The target is a ricin B-type lectin domain from the agglutinin of the castor bean, Ricinus communis. The site is a patch of loops and short strands, and the binder is an antibody Fv made of VH and VL chains.

Target sequence: PEPIVRIVGRNGLCVDVTGEEFFDGNPIQLWPCKSNTDWNQLWTLRKDSTIRSNGKCLTISKSSPRQQVVIYNCSTATVGATRWQIWDNRTIINPRSGLVLAATSGNSGTKLTVQTNIYAVSQGWLPT

Starting design: VH: QITLKESGPTLVKPTQTLTLTCTFSGFSLSTAVTTESWIRQPPGKALEWLASIYDDDTKDYNPSLKSRLTVTKDTSKNQVVLTMTNMDPVDTATYYCARSGPFDDYYWGQGTLVTVSS VL: DIQMTQSPSSLSTSVGDRVTITCRASQDIRISLAWYQQKPGKAPKLLIYDADLLQSGVASRFSGSGSGTDFTFTISSLQPEDVATYFCQQDFSTSWTFGQGTKLEIK

Predicted complex (target, then binder):
Amino acid sequence: PEPIVRIVGRNGLCVDVTGEEFFDGNPIQLWPCKSNTDWNQLWTLRKDSTIRSNGKCLTISKSSPRQQVVIYNCSTATVGATRWQIWDNRTIINPRSGLVLAATSGNSGTKLTVQTNIYAVSQGWLPT
Amino acid sequence: QITLKESGPTLVKPTQTLTLTCTFSGFSLSTAVTTESWIRQPPGKALEWLASIYDDDTKDYNPSLKSRLTVTKDTSKNQVVLTMTNMDPVDTATYYCARSGPFDDYYWGQGTLVTVSS
Amino acid sequence: DIQMTQSPSSLSTSVGDRVTITCRASQDIRISLAWYQQKPGKAPKLLIYDADLLQSGVASRFSGSGSGTDFTFTISSLQPEDVATYFCQQDFSTSWTFGQGTKLEIK
């Protein structure tokens, strides 16, 4: 079975689809972790290396540092943009770009980006 | 329709400070999750990136020019402003503002030629 | 600083011909490479991003390939309106650098 998790990052905040809006290109943010069944903080870790909320994929908008991570249709997105590896050291990396999921601020509402991996607190994630 | 327009002086004397403004239409800088950048192109030469300002108001500058550059954002006017001090004739170029967002969300202004001569 | 070296510096060929332009990065930039078209007196126009992804509204005769340090831009069948200068740009780092350009002309 493919686990369904919340992904906890810096300051104990969760990976969140902004405003519970699932239109393609909507930003992913840090937000206070919910304890309810709202889809926008629940992520299915698929065997195909996609990470999905409400059937849509965690997606790199471009393969360059500081570029946004968004929600996007898994079928129409560029395949390399939707693939992630979750490492034992809490790094979530997109193998094609070599960039890692990051939150450059610890504040609620901080939009998530990809960054060069430096193993910073901004780049540490725990699936729960 | 997103548009970008550069404005400012077209002639500057050596040592003076250049101030260029990029005015955005068709979206709001206060809600945008995009990067705004300044790039210049000397006549007949390659493009040179100058500075970027991000949605969280952090900034990156071309290291070779960093001491001379300041970029700021005025969301109430929907503008991004570049200031470049101590202008020299070698700084004569067309100056562009650009916006880059997710995927293929890329827009460039028309550019403004700035001539530096005494 | 990541240097971008483009080849050739100029190219003259015929309508209908296949055009190939190369760009080499001084270090591994993965796929963080864009291709631009610039006509005289105009702003650069983005054609390709992430090495091989076509910008919306760009004709399918344009394509890109490569990863790491070696990248190729191709026009499959040259058209008269393709006369321009083409250049690559890396955005692997936030300090962007651009190739010197390739001036494309029709014989």

A largely polar target loop, Ser61 to Gln68, runs through the site, with Pro27, Val70, Tyr72, Arg96 and Leu99 around it. Numbering is sequential along each chain. Binder residues are marked VH or VL, and all others are the target's. Structures and outcomes are computed rather than measured, so read every binding effect as a prediction. Each trial alters the reference, the best design so far, beginning with the starting design.

## Trial 1: VH 60 and VL 94

VH Asp60 forms a salt bridge with Arg66, and VL Thr94 leans against that arginine. Is swapping VH aspartate 60 to glutamate and VL threonine 94 to serine likely to make the binder stickier? No, predicted binding is about unchanged. The serine loses steady contact, but the glutamate keeps the bridge, suggesting that either acid can reach.

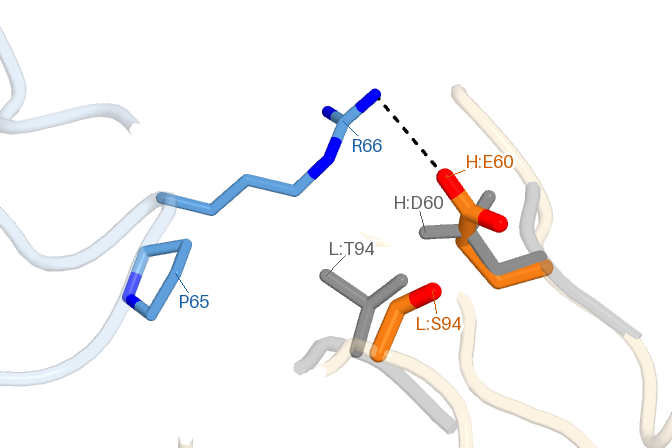
VH aspartate 60 to glutamate and VL threonine 94 to serine, with old side chains gray, new ones orange, and target Pro65 and Arg66 blue. Here and below, any dashes link polar atoms that lie close in one sampled model; some don't hold up in repeat predictions, and the text doesn't count them.

## Trial 2: VH 33

VH Val33 touches Gln68 and Lys111, and its backbone hydrogen-bonds to Gln68. Does swapping VH valine 33 to asparagine weaken predicted binding? Yes, probably. The asparagine keeps only the packing against Gln68, and a polar amide may suit this spot less well in this design.

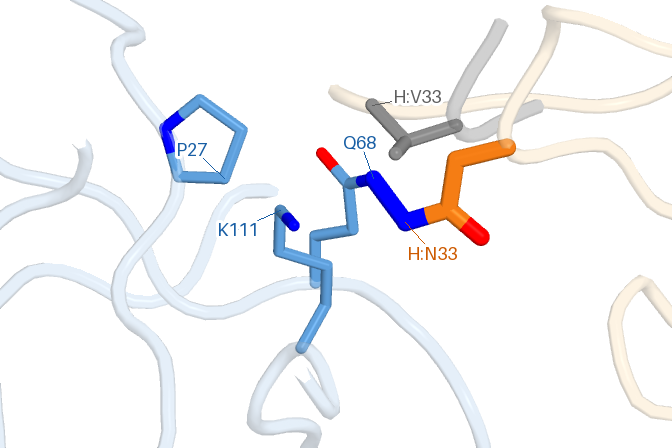
VH valine 33 to asparagine, near Pro27, Gln68 and Lys111.

## Trial 3: VH 60 and VL 53

Consider VH aspartate 60 to glutamate, at the Arg66 bridge, with VL leucine 53 to isoleucine, against Thr78. Does the pair raise, lower or preserve predicted binding? It roughly preserves it. Both contacts survive, as expected of swaps that conserve charge and hydrophobicity.

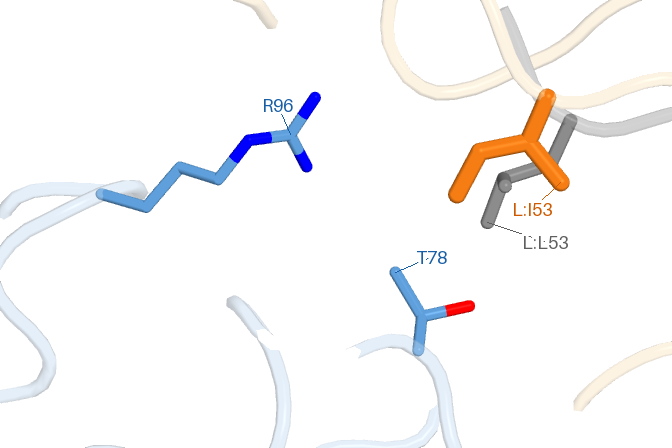
VL leucine 53 to isoleucine, near Thr78 and Arg96.

## Trial 4: VH 58 and VL 32

VH Thr58 hydrogen-bonds to Arg66, and VL Ser32 to the Ser63 backbone. Is there any benefit from swapping VH threonine 58 to tryptophan and VL serine 32 to tyrosine? None, the pair is a large predicted liability. No reliable bound arrangement emerges. Bulky rings may crowd the central loop, though either swap could be responsible.

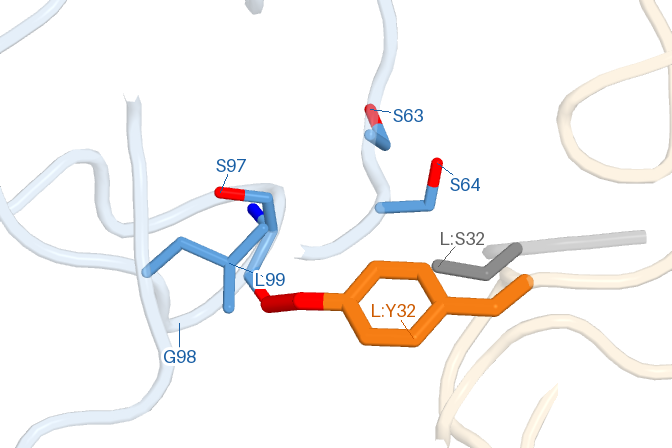
VL serine 32 to tyrosine, near Ser63, Ser64 and Leu99.

## Trial 5: VH 58 and VL 32 again

At those same contacts with Arg66 and Ser63, take VH threonine 58 to lysine and VL serine 32 to alanine. Would dropping this variant mean missing a better binder? No, it is predicted to bind about the same. The lysine hydrogen-bonds to the backbone of target Thr104, while the alanine only grazes Ser63 and Ser64. Neither original hydrogen bond seems essential.

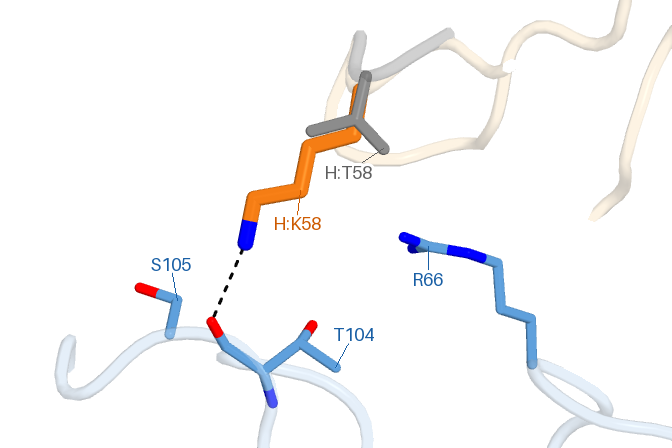
VH threonine 58 to lysine, near Arg66, Thr104 and Ser105.

## Trial 6: VH 55 and VL 50

VH Asp55 just brushes Lys111, while VL Asp50 lies against Lys62 and hydrogen-bonds to Ser63. Is swapping VH aspartate 55 to glutamine and VL aspartate 50 to serine likely to make the binder stickier? No, modeled binding is much the same. The glutamine has no steady partner, and the serine still bonds to the Ser63 backbone. New hydrogen bonds, including those between VH Ser100 and Gln67, may offset losses such as the VH Asp60 salt bridge.

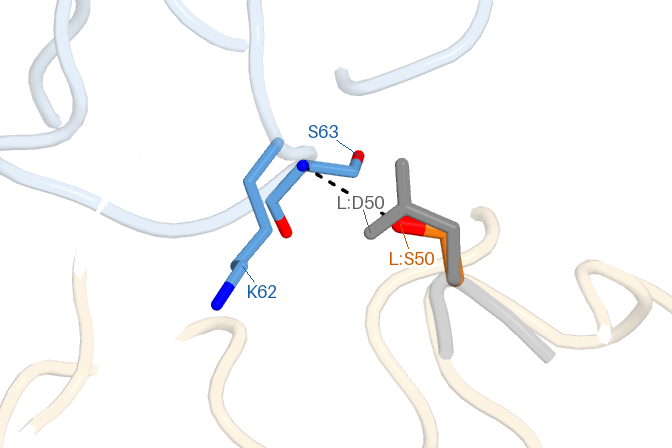
VL aspartate 50 to serine, near Lys62 and Ser63.

## Trial 7: VH 104

VH Asp104 has no lasting contact with the target. Does the VH aspartate 104 to glutamate variant bind less well than the reference? Yes, predicted binding is probably weaker. The longer acid skims Ser61, and contacts elsewhere come and go without clearly explaining the result.

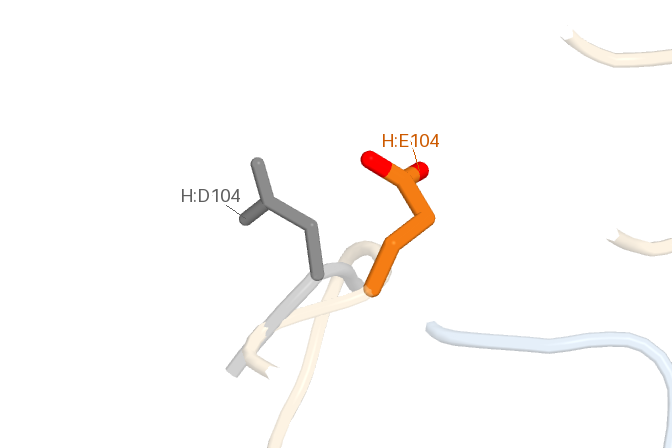
VH aspartate 104 to glutamate, with no target residue close enough to show.

## Trial 8: VH 33 and VL 32

Consider VH valine 33 to lysine, beside Gln68 and Lys111, with VL serine 32 to asparagine, at the bond to Ser63. Does this raise, lower or preserve predicted binding? It lowers it sharply, leaving no trustworthy model of the complex. Repulsion from Lys111 or crowding near Ser63 could be the cause.

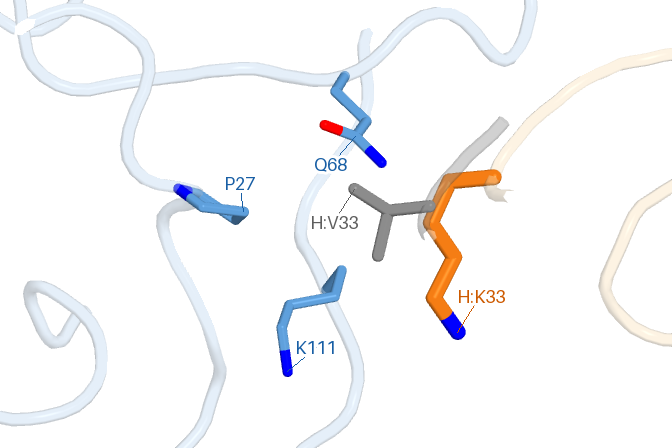
VH valine 33 to lysine, near Pro27, Gln68 and Lys111.

## Trial 9: VH 103

VH Phe103 rests against Ser61, Val70 and Tyr72, and bonds backbone to backbone with Ser61. Is there any benefit from VH phenylalanine 103 to methionine? None, it is a predicted liability. Methionine still touches Ser61 and Tyr72 but loses Val70 and the backbone bond. A flexible chain seems to fill this space less well than a flat ring.

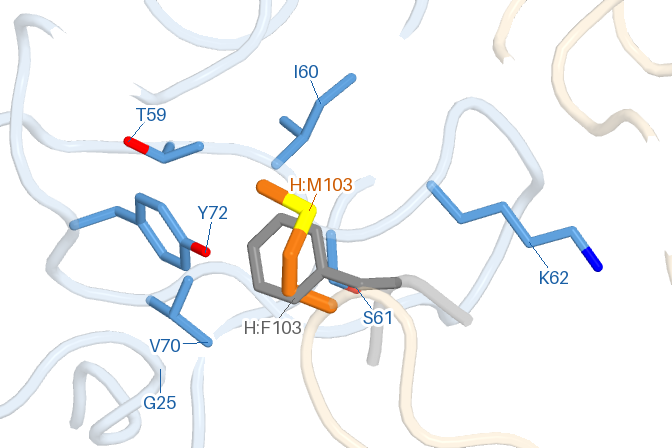
VH phenylalanine 103 to methionine, near Ser61, Val70 and Tyr72.

## Trial 10: VH 102 and VH 103

VH Pro102 lightly touches Ser61 and Gln68, next to VH Phe103 on Ser61, Val70 and Tyr72. Would passing over VH proline 102 to tyrosine with VH phenylalanine 103 to leucine mean missing a better binder? No, predicted binding declines. The tyrosine bonds to the Asp24 backbone and spreads over Gly25, Gln68, Val70 and Tyr72, while the leucine meets Thr59, Ser61 and Tyr72. Wider contact may not repay the lost phenyl ring, though neither swap is tested alone.

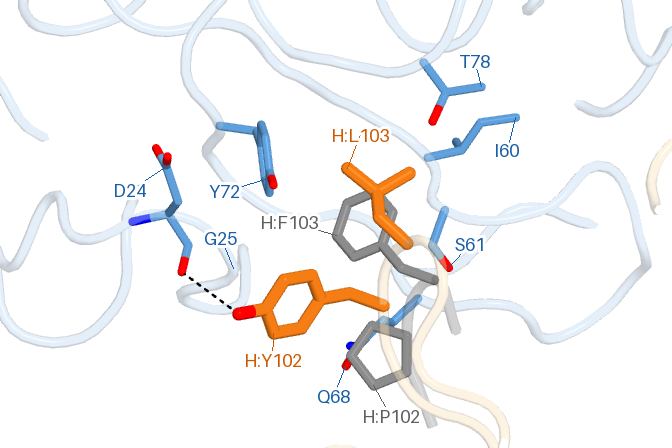
VH proline 102 to tyrosine and VH phenylalanine 103 to leucine, near Asp24, Ser61 and Tyr72.

## Trial 11: VL 92

VL Phe92 makes only glancing contact with Pro65. Is swapping VL phenylalanine 92 to tryptophan likely to make the binder stickier? Yes, it is predicted to be stickier, and this variant becomes the reference. The larger ring reaches Leu99, probably burying hydrophobic surface that phenylalanine leaves exposed.

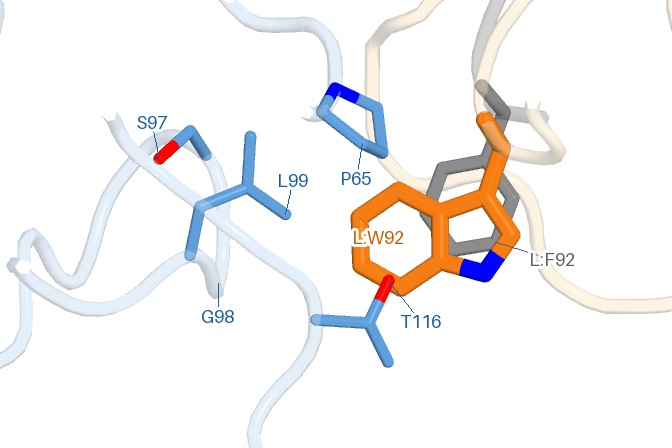
VL phenylalanine 92 to tryptophan, near Pro65 and Leu99.

## Trial 12: VH 102 and VL 94

VH Pro102 grazes Ser61 and Gln68, and VL Thr94 lies against Arg66. Does a variant with VH proline 102 to isoleucine and VL threonine 94 to proline bind less well than the reference? No, it is predicted to bind better, and both swaps carry forward.

The isoleucine settles against Gly25 and Ser61, and the new proline keeps the Arg66 contact. VH Phe103 trades Val70 for Ala77 and Thr78, while VH Asp56 loses a salt bridge to Arg66. Closer nonpolar packing may explain the gain, but the credit belongs to the pair.

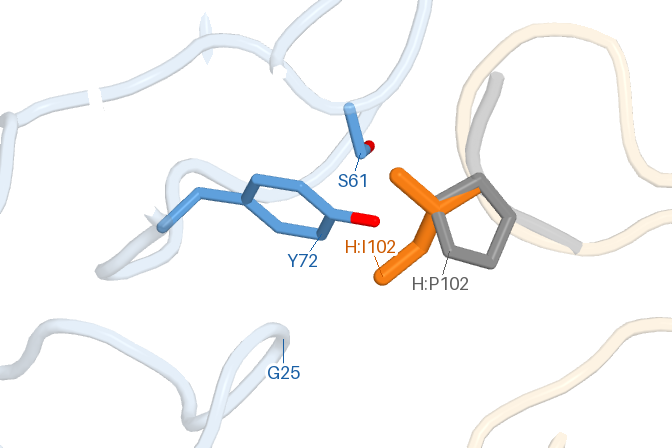
VH proline 102 to isoleucine, near Gly25, Ser61 and Tyr72, with the old binder overlaid on the new pose.

## Trial 13: VH 33 and VL 92

Consider VH valine 33 to glycine, against Gln68, with VL tryptophan 92 to tyrosine, against Pro65 and Leu99. Does this raise, lower or preserve predicted binding? It lowers it. Glycine hardly reaches Gln68, and tyrosine keeps Pro65 but gives up Leu99. Its new hydrogen bonds to Arg66 and Thr116 apparently fail to replace the packing the pair removes.

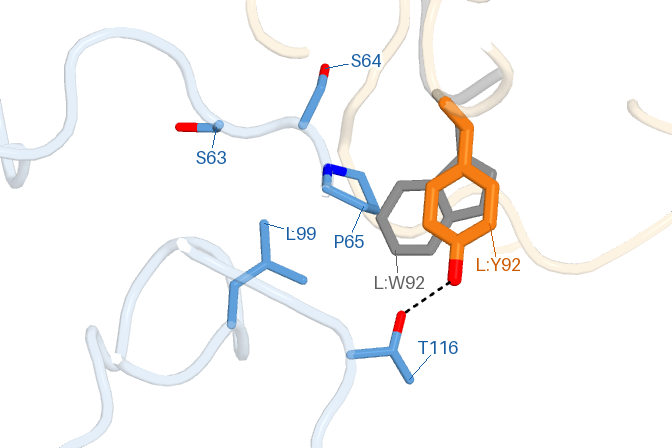
VL tryptophan 92 to tyrosine, near Pro65, Leu99 and Thr116.

## Trial 14: VL 49 and VL 52

VL Tyr49, a framework residue, touches and hydrogen-bonds to Thr78, and VL Asp52 forms a salt bridge with Arg96. Is there any benefit from VL tyrosine 49 to leucine with VL aspartate 52 to valine? None, predicted binding falls steeply. The binder cannot be placed with confidence, perhaps because nonpolar side chains leave those polar target groups without partners.

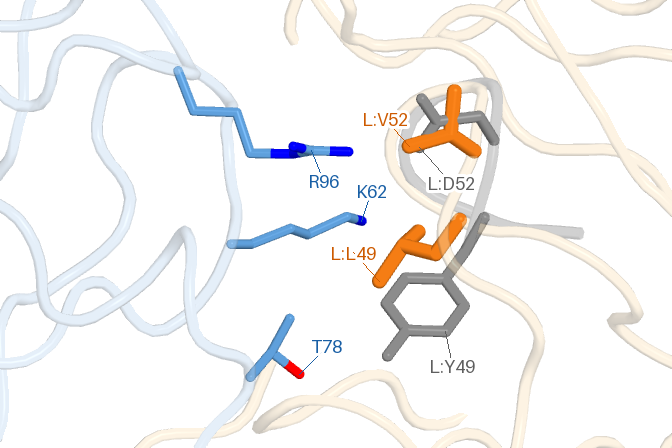
VL tyrosine 49 to leucine and VL aspartate 52 to valine, near Lys62, Thr78 and Arg96.

## Trial 15: VH 32 and VH 106

VH Ala32 has no steady target partner, and VH Tyr106 hydrogen-bonds to Lys62. Would dropping a variant with VH alanine 32 to proline and VH tyrosine 106 to aspartate mean missing a better binder? Yes, it is predicted to bind far better, and it becomes the reference.

The proline sits against Pro27, and VH Val33 and VH Ile102 now reach Val70. The aspartate makes no lasting contact. Proline may steady its loop, and added negative charge may suit a site bearing lysine and arginine, but their shares cannot be separated.

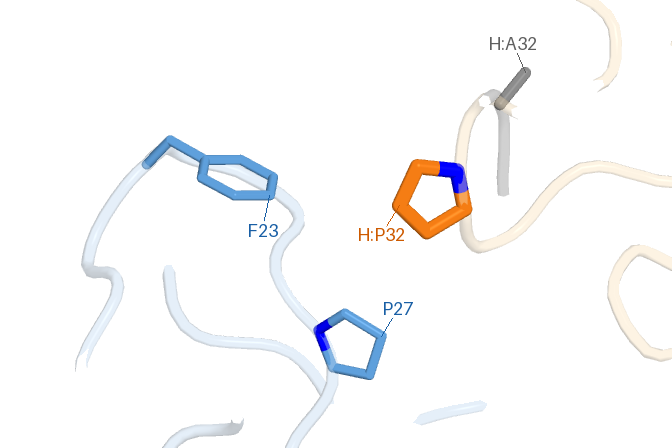
VH alanine 32 to proline, near Phe23 and Pro27, with the old binder overlaid on the new pose.

## Trial 16: VL 94

VL Pro94 rests on Arg66. Is swapping VL proline 94 to tyrosine likely to make the binder stickier? No, predicted binding is about level, so proline stays. Tyrosine meets the same arginine, suggesting that this position accepts quite different shapes.

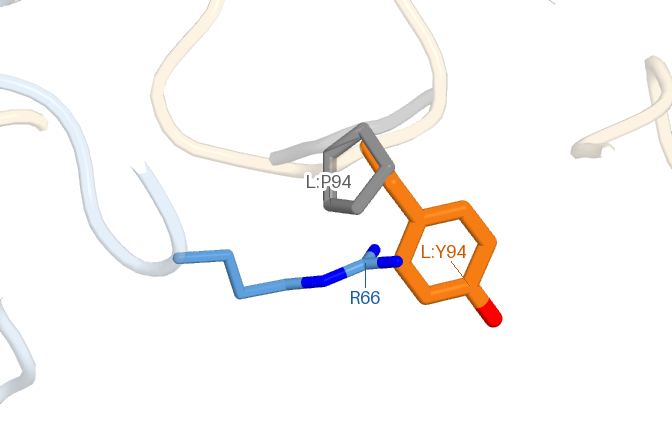
VL proline 94 to tyrosine, beside Arg66.

## Trial 17: VH 33 and VH 105

VH Val33 now touches Gln68 and Val70, and VH Asp105 skims Lys62. Does swapping VH valine 33 to asparagine and VH aspartate 105 to glutamate weaken predicted binding? No, it holds about even, and the reference stands. The glutamate still only skims Lys62, while the asparagine hydrogen-bonds to the Gly25 backbone. That bond, absent in trial 2, may compensate for lost packing.

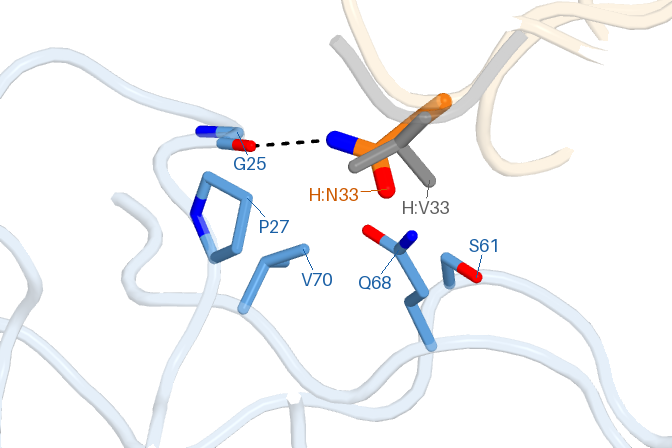
VH valine 33 to asparagine, near Gly25, Gln68 and Val70.

## Trial 18: VH 103 and VL 91

VH Phe103 nestles among Thr59, Ser61, Tyr72, Ala77 and Thr78, and VL Asp91 hydrogen-bonds to Ser64. Consider VH phenylalanine 103 to leucine with VL aspartate 91 to histidine. Does this raise, lower or preserve predicted binding? It lowers it greatly. Both positions keep their hydrogen bonds, but leucine's packing shrinks to Tyr72 and Ala77. That fits a preference for the ring, although histidine's bulk or the lost charge may also matter.

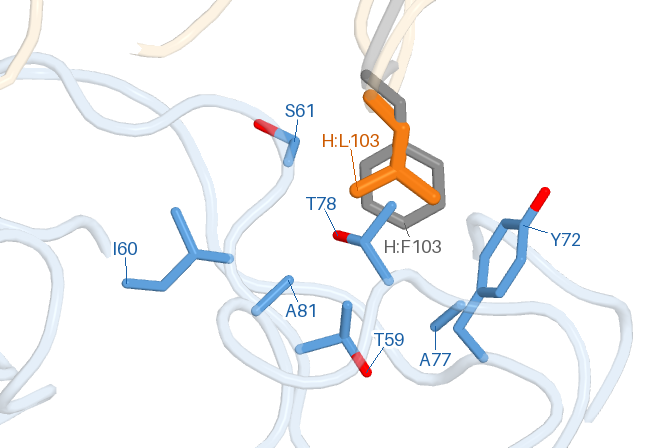
VH phenylalanine 103 to leucine, near Thr59, Tyr72, Ala77 and Thr78.

## Trial 19: VH 55

VH Asp55 now hydrogen-bonds to Gln68. Is there any benefit from VH aspartate 55 to glutamine? None, it is a predicted liability. The bond disappears, and VH Val33 and VH Ile102 lose touch with Val70. This swap may be tolerated in trial 6 because the aspartate there has no such bond to lose.

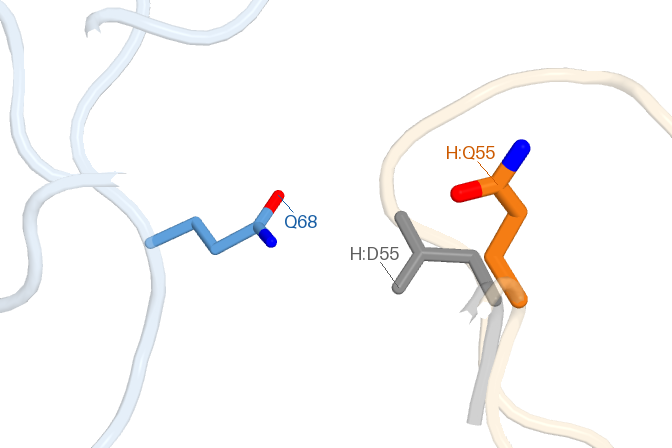
VH aspartate 55 to glutamine, beside Gln68.

## What the predictions favor

The best design comes from trial 15 and is predicted to bind far better than the start. It combines VH alanine 32 to proline, VH proline 102 to isoleucine, VH tyrosine 106 to aspartate, VL phenylalanine 92 to tryptophan and VL threonine 94 to proline.

Final design: VH: QITLKESGPTLVKPTQTLTLTCTFSGFSLSTPVTTESWIRQPPGKALEWLASIYDDDTKDYNPSLKSRLTVTKDTSKNQVVLTMTNMDPVDTATYYCARSGIFDDDYWGQGTLVTVSS VL: DIQMTQSPSSLSTSVGDRVTITCRASQDIRISLAWYQQKPGKAPKLLIYDADLLQSGVASRFSGSGSGTDFTFTISSLQPEDVATYFCQQDWSPSWTFGQGTKLEIK

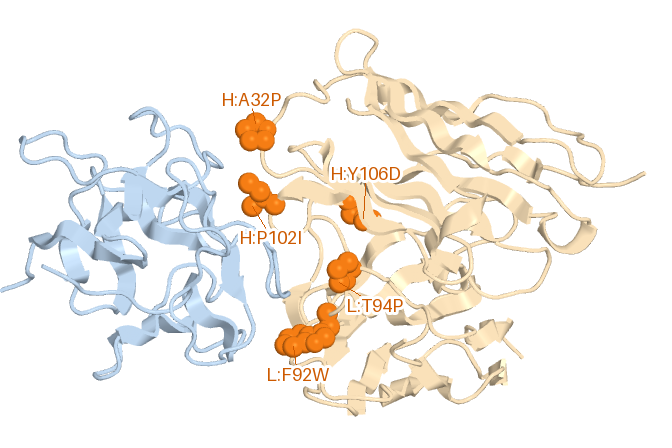
The final complex, with the target pale blue, the binder pale orange and side chains that differ from the start as orange spheres.

The predictions favor nonpolar packing around the target's central loop. The clearest cases are phenylalanine at VH 103, against Tyr72 and its neighbors, and tryptophan at VL 92, over Pro65 and Leu99. Proline at VH 32 against Pro27 and isoleucine at VH 102 against Gly25, Ser61 and Val70 are also favored, though each only as part of a pair.

The favored design meets the target's polar groups with acids and hydroxyls. VH Asp60 pairs with Arg66, VL Asp52 with Arg96, VH Asp55 with Gln68, VL Asp91 with Ser64 and VL Tyr49 with Thr78. There is latitude at VL 94, and either acid serves at VH 60.

The predictions argue against losing the ring at VH 103, breaking the bond at VH 55 and, less firmly, lengthening the acid at VH 104. Paired swaps also suggest keeping VL 32 small, avoiding lysine or glycine at VH 33, and not making VL 49 and VL 52 both nonpolar.